# Designing a minibinder against dihydroneopterin aldolase

A proline sits on a strand of this target, offering its rigid, nonpolar ring to a binder, with a loop tyrosine and a helical methionine on the same face. The target is dihydroneopterin aldolase from a Thermoplasmatota archaeon, and the design is a helical minibinder of 82 residues.

Target sequence: MEKKKTESDKTSKKMKEGEKYFDCTDKERISFELGIKLGALFHQFIGTPVSSKNLKMLEDSIEKTTESQAFVKSAEVKINAPRSVEENEVGPFRYTTLTEEMIEAEVVVRYKNLKAVGKMEYIDEMSYPLMYIESIEKI

Starting binder: GIEEGFEELLRLAKENPDEFRKKLDDFAASLEYYDLDIQNMIMQDLVIKLGTFAVYAEMDGNPEGAESLYELAEEAYRKAPN

Predicted starting complex, target first:
Amino acid sequence: MEKKKTESDKTSKKMKEGEKYFDCTDKERISFELGIKLGALFHQFIGTPVSSKNLKMLEDSIEKTTESQAFVKSAEVKINAPRSVEENEVGPFRYTTLTEEMIEAEVVVRYKNLKAVGKMEYIDEMSYPLMYIESIEKI
Amino acid sequence: GIEEGFEELLRLAKENPDEFRKKLDDFAASLEYYDLDIQNMIMQDLVIKLGTFAVYAEMDGNPEGAESLYELAEEAYRKAPN
């Protein structure tokens, strides 16, 4: 808690210097920031090899990386690996390459008095890895 | 600089784990002058790449090398700012 507060203070100084460049509403700003964070999370890890042994560490590393970014209050990541990977089955199918179908995420950002929750998930009926704003609310 | 130190760590992870551990401490110390978000990005990227090396080592039929690399990934994770 205290260390994250100090981290946020340093990042906030750089972000405050950049405020003069933004000509938008606070709601537009927090939506933009959430979109950038979701996009970065989504694209960083496609193609990474996955086994039962690195799965949790990979989730944790993605979460920590995302949570250290400006305005981010929390990130939760779940990699939905094939059963053969999760169960460490014998043979070549105990490994996989991370694809867009496998990543679920929730990212919470805060900007001034606004809080936004963003989600990432593969929607089967769309055959598409949808990133979206679940909610924006005043706090 | 930082990029050269990072690449050296990646080579040492495969070739000389004991030297990797020594250089990891020096590398982490060298990052302390940067903002914590930058420190975390670099260190978590290292963790992820070491895990990748471990999976590849298992795929190549080297379970002892893989276990060493998983262990180094965990050590790097613990070294990262929290």
């Amino acid at each position: 808690m205290e260390k994250k507060k100090t981290e946020s203070d340093k990042t906030s100084k750089k972000m405050k210097e950049g405020e003069k460049y933004f000509d938008c509403t606070d709601k537009e700003r927090i939506s933009f920031e959430l979109g950038i964070k979701l996009g970065a999370l989504f694209h960083q890890f496609i193609g990474t090899p996955v086994s039962s042994k690195n799965l949790k560490m990979l989730e944790d590393s993605i979460e920590k990386t995302t949570e250290s970014q400006a305005f981010v209050k929390s990130a939760e990541v779940k990699i939905n690996a094939p059963r053969s990977v999760e169960e460490n089955e014998v043979g070549p199918f105990r490994y996989t390459t991370l694809t867009e179908e496998m990543i679920e995420a929730e990212v919470v950002v805060r900007y001034k008095n606004l809080k936004a929750v963003g989600k990432m998930e593969y929607i089967d009926e769309m055959s598409y890895p949808l990133m979206y704003i679940e909610s924006i609310e005043k706090i | 600089g930082i990029e050269e130190g990072f690449e050296e760590l990646l080579r040492l992870a495969k070739e000389n784990p004991d030297e990797f551990r020594k250089k990891l401490d020096d590398f982490a110390a060298s990052l302390e002058y940067y903002d914590l978000d930058i420190q975390n990005m670099i260190m978590q990227d290292l963790v992820i790449k070491l895990g990748t090396f471990a999976v590849y080592a298992e795929m190549d039929g080297n379970p002892e090398g893989a276990e060493s690399l998983y262990e180094l990934a965990e050590e790097a994770y613990r070294k990262a700012p929290n």

All structures and outcomes here are computed predictions, with no experiment behind them.

At the start, the binder's third helix runs across target Ser68, Ser61, Met57, Pro49 and Tyr95, while its fourth helix meets target Ser51, Lys53, Met57, Asp60 and Lys64. Each variant is made from the best design so far, called the incumbent, and compared with it. Substitutions are always in the binder.

## Variant 1

Problem: Suppose we introduce Val55Gln and Ala73Val. What happens to binding?

Solution: Predicted binding decreases sharply. In the incumbent, Val55 rests on target Pro49 and Tyr95, and binder Ala73 on target Met57. The variant cannot be placed reliably, so its contacts are unknown. A polar amide may suit the two rings poorly, or valine may crowd the methionine; the effects cannot be separated.

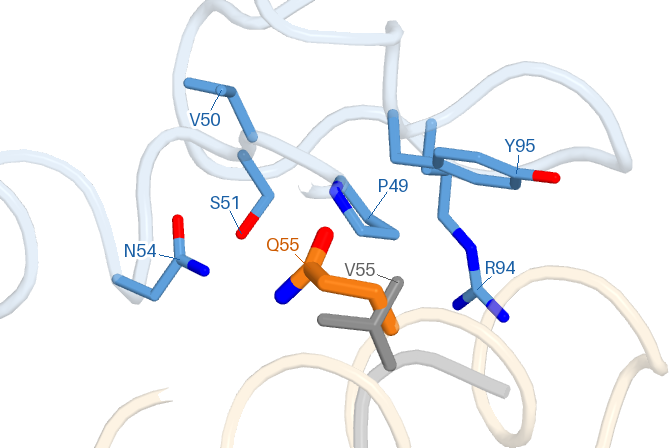
Val55Gln near target Pro49 and Tyr95, with the old side chain in gray, the new one in orange and target residues in blue. Here and below, any dashes link polar atoms that lie close in one sampled model; the text follows the consensus of the predictions, so the two can differ.

## Variant 2

Problem: Would Tyr56Lys make the binder better?

Solution: Probably not; it is predicted to be worse. Tyr56, on the binder's third helix, lies against target Pro49, whereas lysine finds no lasting partner. Aromatic rings pair well with proline, and that loss seems to outweigh new contacts from binder Val55 to target Val50 and binder Tyr77 to target Met57.

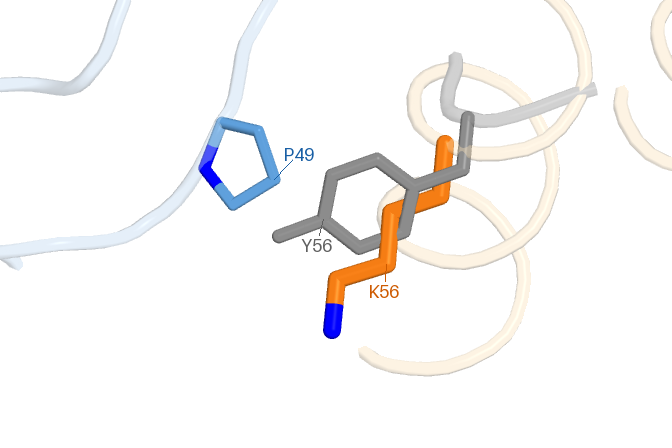
Tyr56Lys beside target Pro49.

## Variant 3

Problem: Is binding enhanced by Asp45Thr with Thr52Ser?

Solution: Yes, predicted binding is enhanced, and this variant becomes the incumbent. Both positions lie on the third helix. Binder residue 45 has no steady target contact before or after, and residue 52 touches target Pro49 as either threonine or serine. The contacts do not explain the gain, which could come from removing a charge, trimming a methyl group, or both.

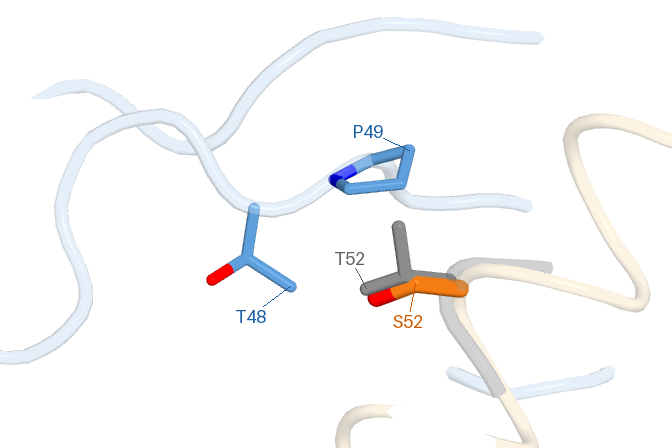
Thr52Ser beside target Thr48 and Pro49.

## Variant 4

Problem: Would Ser52Thr with Tyr56Phe disrupt binding?

Solution: Yes, modelled binding is severely disrupted. Both binder positions still touch target Pro49, so the contacts offer no clear cause. The variant restores a methyl group at 52 and removes a hydroxyl at 56. The fit around the proline may be sensitive to such details, but neither substitution can be blamed alone.

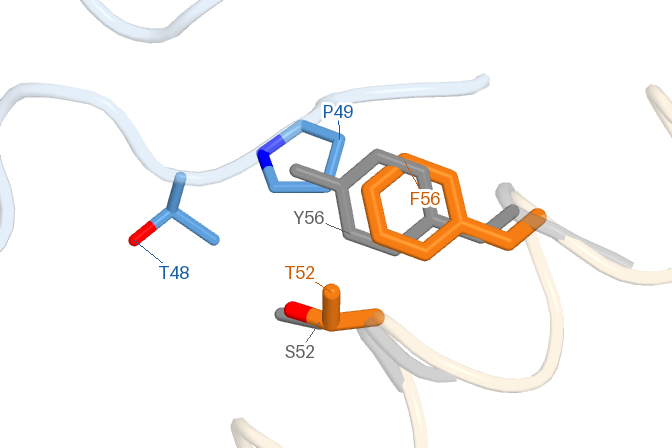
Ser52Thr and Tyr56Phe beside target Thr48 and Pro49.

## Variant 5

Problem: Were the binder to carry Asp35Leu, how would it fare against the incumbent?

Solution: Likely worse. Asp35, in a binder loop, only grazes target Lys10 and Thr11, while leucine settles against target Lys10 and Lys14. Closer contact brings no benefit here, perhaps because a negative charge suits these lysines better than a hydrocarbon does.

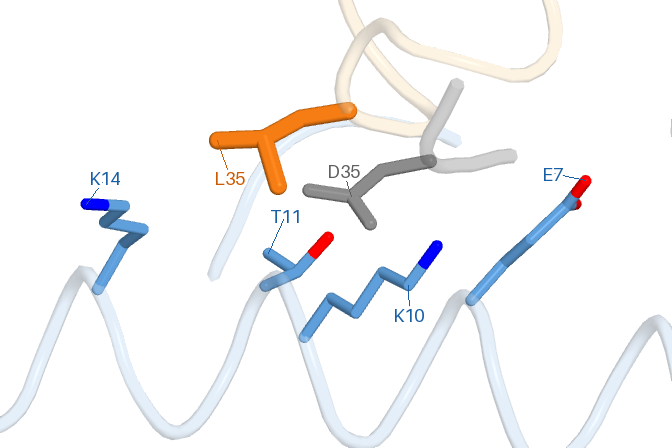
Asp35Leu near target Lys10, Thr11 and Lys14.

## Variant 6

Problem: What happens to binding if we introduce Gln44His?

Solution: Predicted binding increases, and His44 joins Thr45 and Ser52 in the incumbent. Like glutamine, this third-helix histidine hydrogen-bonds to target Ser61 and lies against Ser61 and Lys64.

The differences appear elsewhere. Binder Asp37 gains a backbone hydrogen bond to target Ser68, binder Glu58 moves its salt bridge from target Lys53 to Arg94, and binder Tyr77 reaches target Met57. Binder Asn40 loosens from target Ser68. The stiffer ring may seat the helix a little differently.

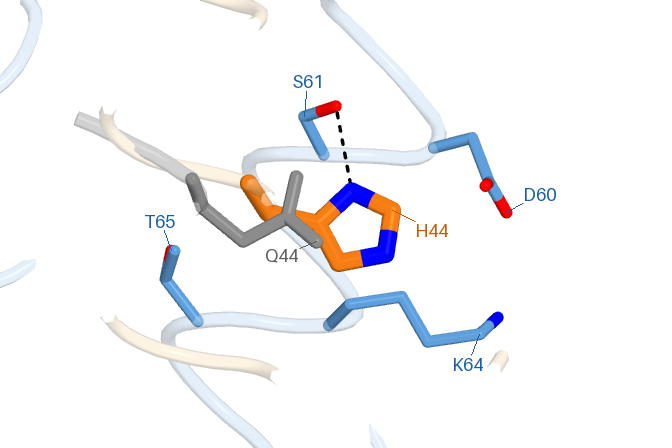
Gln44His beside target Ser61 and Lys64.

## Variant 7

Problem: Would Asp35Leu with Asn82Tyr improve the binder?

Solution: Probably not; the prediction is worse. Binder Asp35 brushes target Ser8 and Thr11, and leucine sits more closely on Ser8. At the binder's C-terminus, Asn82 rests on target Lys64, but tyrosine only skims Lys64 and Ser68. Asp35Leu was unfavorable alone, so the tyrosine's share is uncertain.

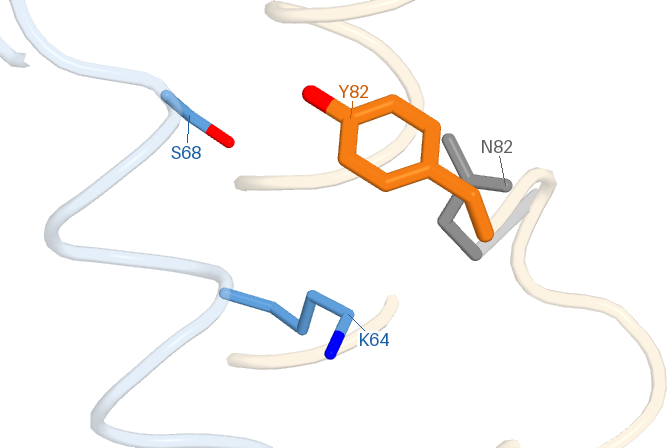
Asn82Tyr near target Lys64 and Ser68.

## Variant 8

Problem: Does Asp35Trp enhance binding?

Solution: No, predicted binding is greatly diminished. Tryptophan leans on target Lys10 and Lys14, and the binder shifts. Binder Asp37 exchanges its hydrogen bond to target Ser68 for a salt bridge with Lys14, binder Glu58 returns from target Arg94 to Lys53, and binder Glu74 leaves target Met57. As with leucine, losing the acid may hurt, and the extra bulk may force the shift.

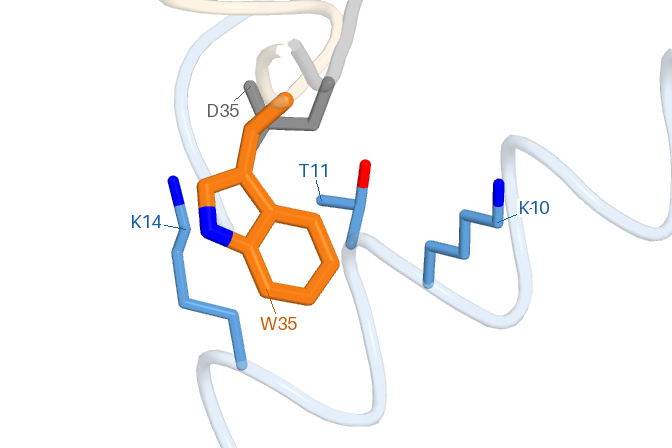
Asp35Trp near target Lys10, Thr11 and Lys14, with the old binder laid onto the new pose.

## Variant 9

Problem: Would Glu58Ile disrupt binding?

Solution: Yes, heavily, according to the prediction. On the binder's third helix, Glu58 forms a salt bridge with target Arg94 and touches Tyr95. Isoleucine keeps the tyrosine contact and adds target Phe93, but cannot pair with arginine. The charge pair appears to be worth more than the added nonpolar contact.

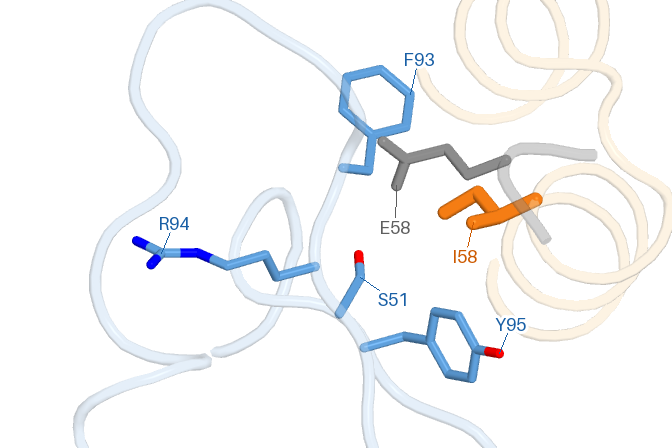
Glu58Ile beside target Phe93, Arg94 and Tyr95.

## Variant 10

Problem: With Asn40Tyr and Glu74Val, how would the binder compare with the incumbent?

Solution: Likely far worse. Binder Asn40 hardly reaches target Ser68, and tyrosine only brushes Ser68 and Lys64. On the fourth helix, valine keeps glutamate's contact with target Met57. Binder Asp37 loses its backbone hydrogen bond to target Ser68. That loss may contribute, as may valine's weaker preference for helices, but neither substitution is isolated.

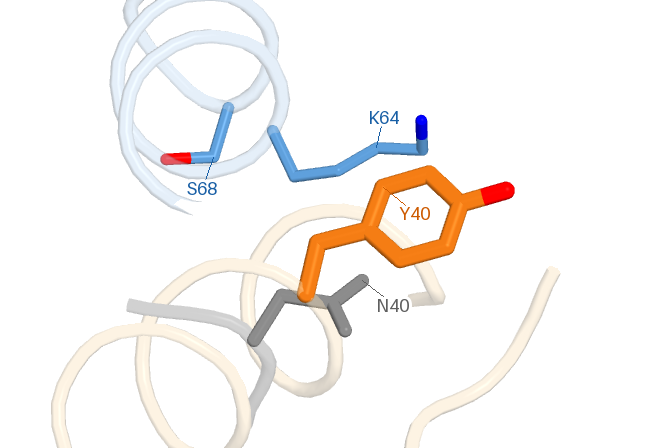
Asn40Tyr near target Lys64 and Ser68.

## Variant 11

Problem: Suppose Glu32Gln and Tyr33Pro go in together. What happens to binding?

Solution: Predicted binding stays about level, and the incumbent is kept. Both positions are in the binder's second helix. Residue 32 has no steady target contact in either form, and proline gives up the tyrosine's contact with target Lys3, suggesting that this contact contributes little.

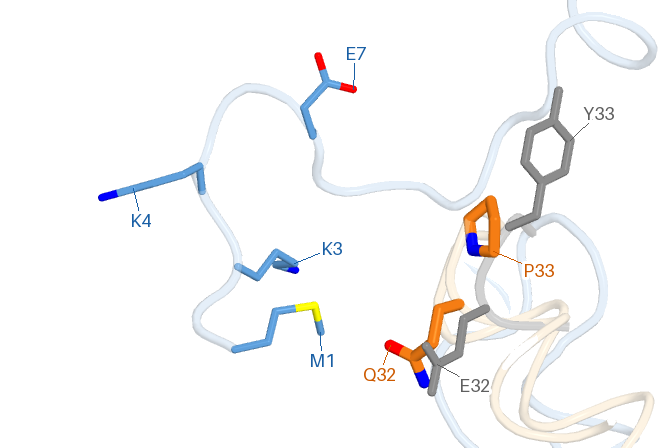
Glu32Gln and Tyr33Pro with target Lys3, Lys4 and Glu7.

## Variant 12

Problem: Would Tyr33Leu with Val47Tyr make a better binder?

Solution: Probably not; it looks worse in the model. Leucine leaves target Lys3 and just grazes Lys4. At third-helix position 47, tyrosine keeps valine's contact with target Met57 and adds a hydrogen bond to the backbone of target Asn54, but binder Ala73 loses the methionine. Since position 33 tolerated proline, crowding by Tyr47 is the likelier cause, though unproven.

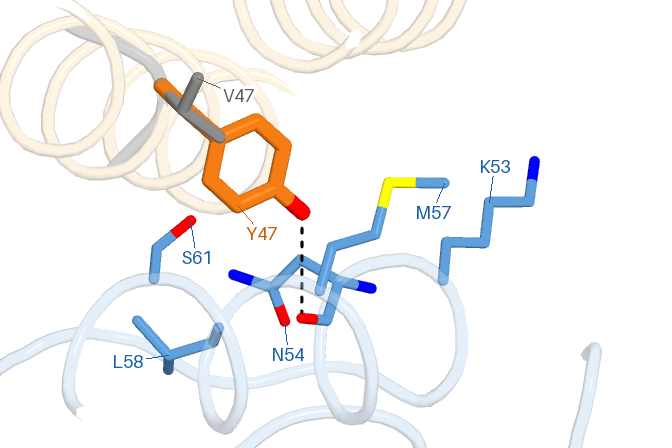
Val47Tyr beside target Asn54 and Met57.

## Variant 13

Problem: Is binding enhanced in the Glu7Gln variant?

Solution: No, predicted binding is essentially unaltered. This position is on the binder's first helix, away from the target, and neither side chain makes a lasting contact. The substitution is not carried forward.

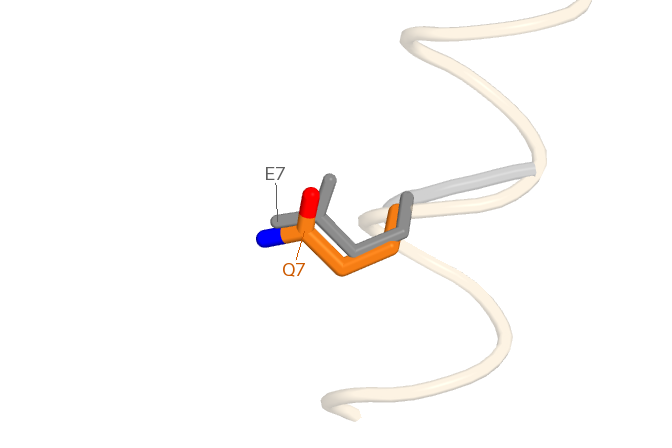
Binder Glu7Gln, with no target residue close enough to be drawn.

## Variant 14

Problem: Would Ile38Thr disrupt binding?

Solution: No, modelled binding looks undisturbed. Isoleucine at this third-helix position has no steady target partner, while the smaller, polar threonine touches target Glu7. The added contact brings no evident advantage, and the incumbent stays.

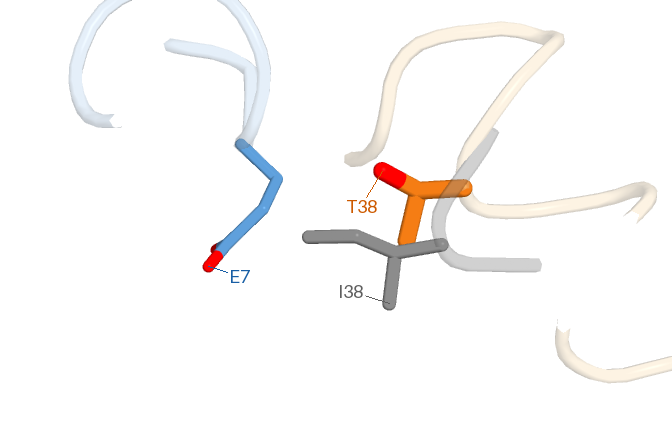
Ile38Thr beside target Glu7.

## Variant 15

Problem: Were the binder to carry Tyr34Ser and Tyr70Gly, how would it fare?

Solution: Likely far worse than the incumbent. In the binder loop, serine loses only faint contacts with target Lys4 and Glu7. On the fourth helix, Tyr70 hydrogen-bonds to target Ser51 and lies along Lys53; glycine does neither and merely brushes target Asn54. Binder Ala73 also loses target Met57. Removing Tyr70 plausibly dominates, especially as glycine can destabilize helices, but it is not tested alone.

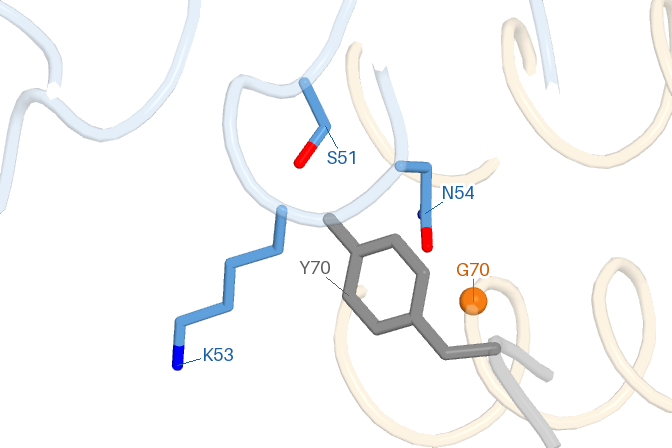
Tyr70Gly near target Ser51, Lys53 and Asn54.

## Variant 16

Problem: What happens to binding on introducing Tyr34Leu?

Solution: Predicted binding stays put, as does the incumbent. The loop tyrosine skims target Lys4 and Glu7, and leucine skims only Lys4. This ring seems dispensable, which supports suspecting Tyr70Gly in the previous variant.

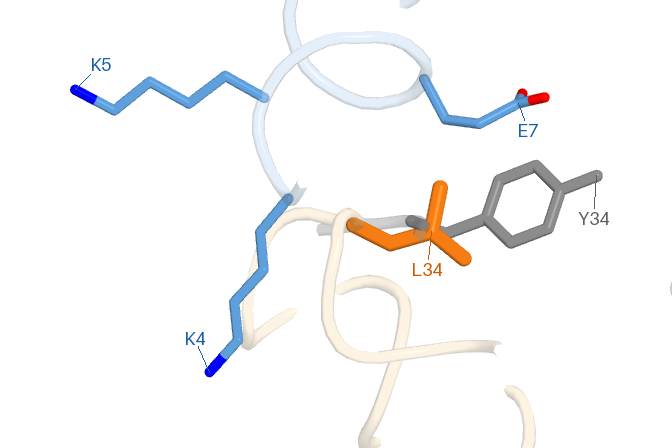
Tyr34Leu near target Lys4, Lys5 and Glu7.

## Variant 17

Problem: Would Glu58Tyr with Tyr77Phe make the binder better?

Solution: Probably not; it is predicted to be far worse. Binder residue 58 trades target Arg94 and Tyr95 for contacts with Lys53 and Phe93, including a hydrogen bond to the lysine. On the fourth helix, Phe77 still rests on target Met57 and Asp60 but lacks the hydroxyl that bonded to Asp60. The lost salt bridge echoes Glu58Ile, although both substitutions may contribute.

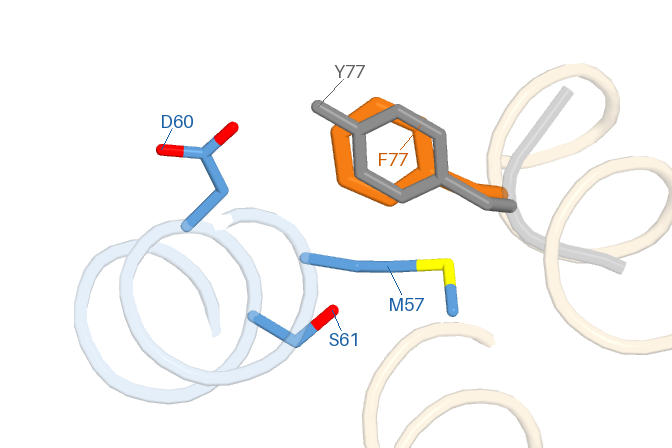
Tyr77Phe beside target Met57, Asp60 and Ser61.

## Variant 18

Problem: Is binding enhanced by Tyr34Leu with Met41Phe?

Solution: No, computed binding is essentially unaltered, and neither substitution is kept. Leucine loses the tyrosine's light touch on target Lys4 and Glu7. On the binder's third helix, Met41 contacts target Ser68, whereas phenylalanine contacts Thr65, apparently an even exchange.

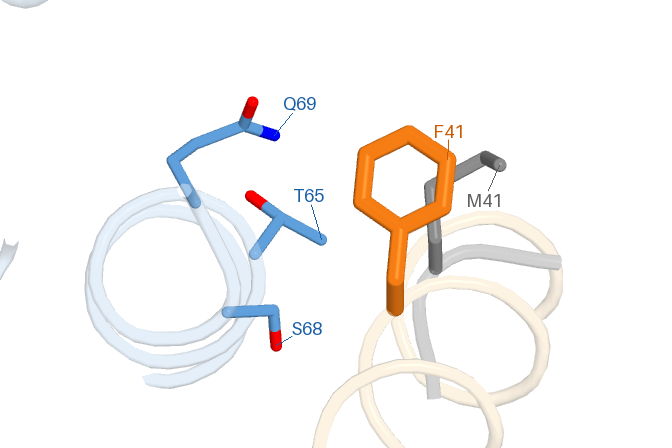
Met41Phe near target Thr65, Ser68 and Gln69.

## The resulting design

The best design is variant 6, which carries Gln44His, Asp45Thr and Thr52Ser. It is predicted to be far better than the start, and its interface is modelled with confidence.

Final binder: GIEEGFEELLRLAKENPDEFRKKLDDFAASLEYYDLDIQNMIMHTLVIKLGSFAVYAEMDGNPEGAESLYELAEEAYRKAPN

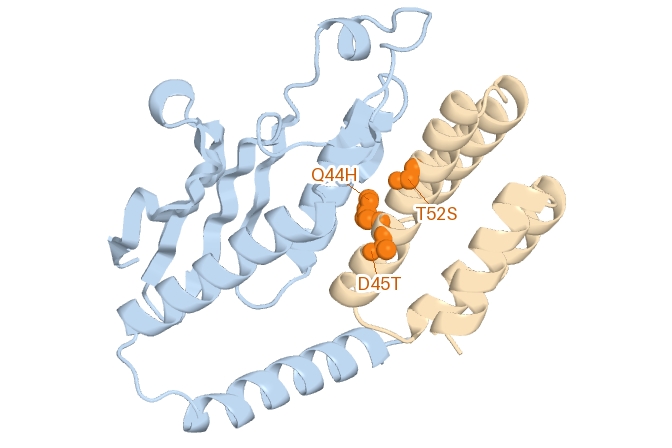
The whole final complex, with the target in pale blue, the binder in pale orange and side chains that differ from the start as orange spheres.

## What this target wants from a binder

The predictions favor an interface carried by the binder's third and fourth helices. Around target Pro49, they favor a small Ser52 (introduced together with Thr45), a nonpolar Val55 and an aromatic Tyr56. Binder position 58 appears to need an acid for target Arg94, and histidine is preferred to glutamine at 44, opposite target Ser61. Binder Ile48 covers target Phe45 and Leu58, and binder Met59 meets target Tyr95, though neither was varied.

On the fourth helix, the models favor tyrosines at 70 and 77, hydrogen-bonded to target Ser51 and Asp60 respectively. They also favor compact binder residues at 47 and 73 around target Met57. These preferences rest on paired substitutions and are less certain.

Binder positions 7, 32, 33, 34, 38 and 41 accept some change without gain. The predictions argue against bulky nonpolar residues in place of binder Asp35, lysine at 56, losing the acid at 58, and probably crowding target Met57, even when such changes create new contacts.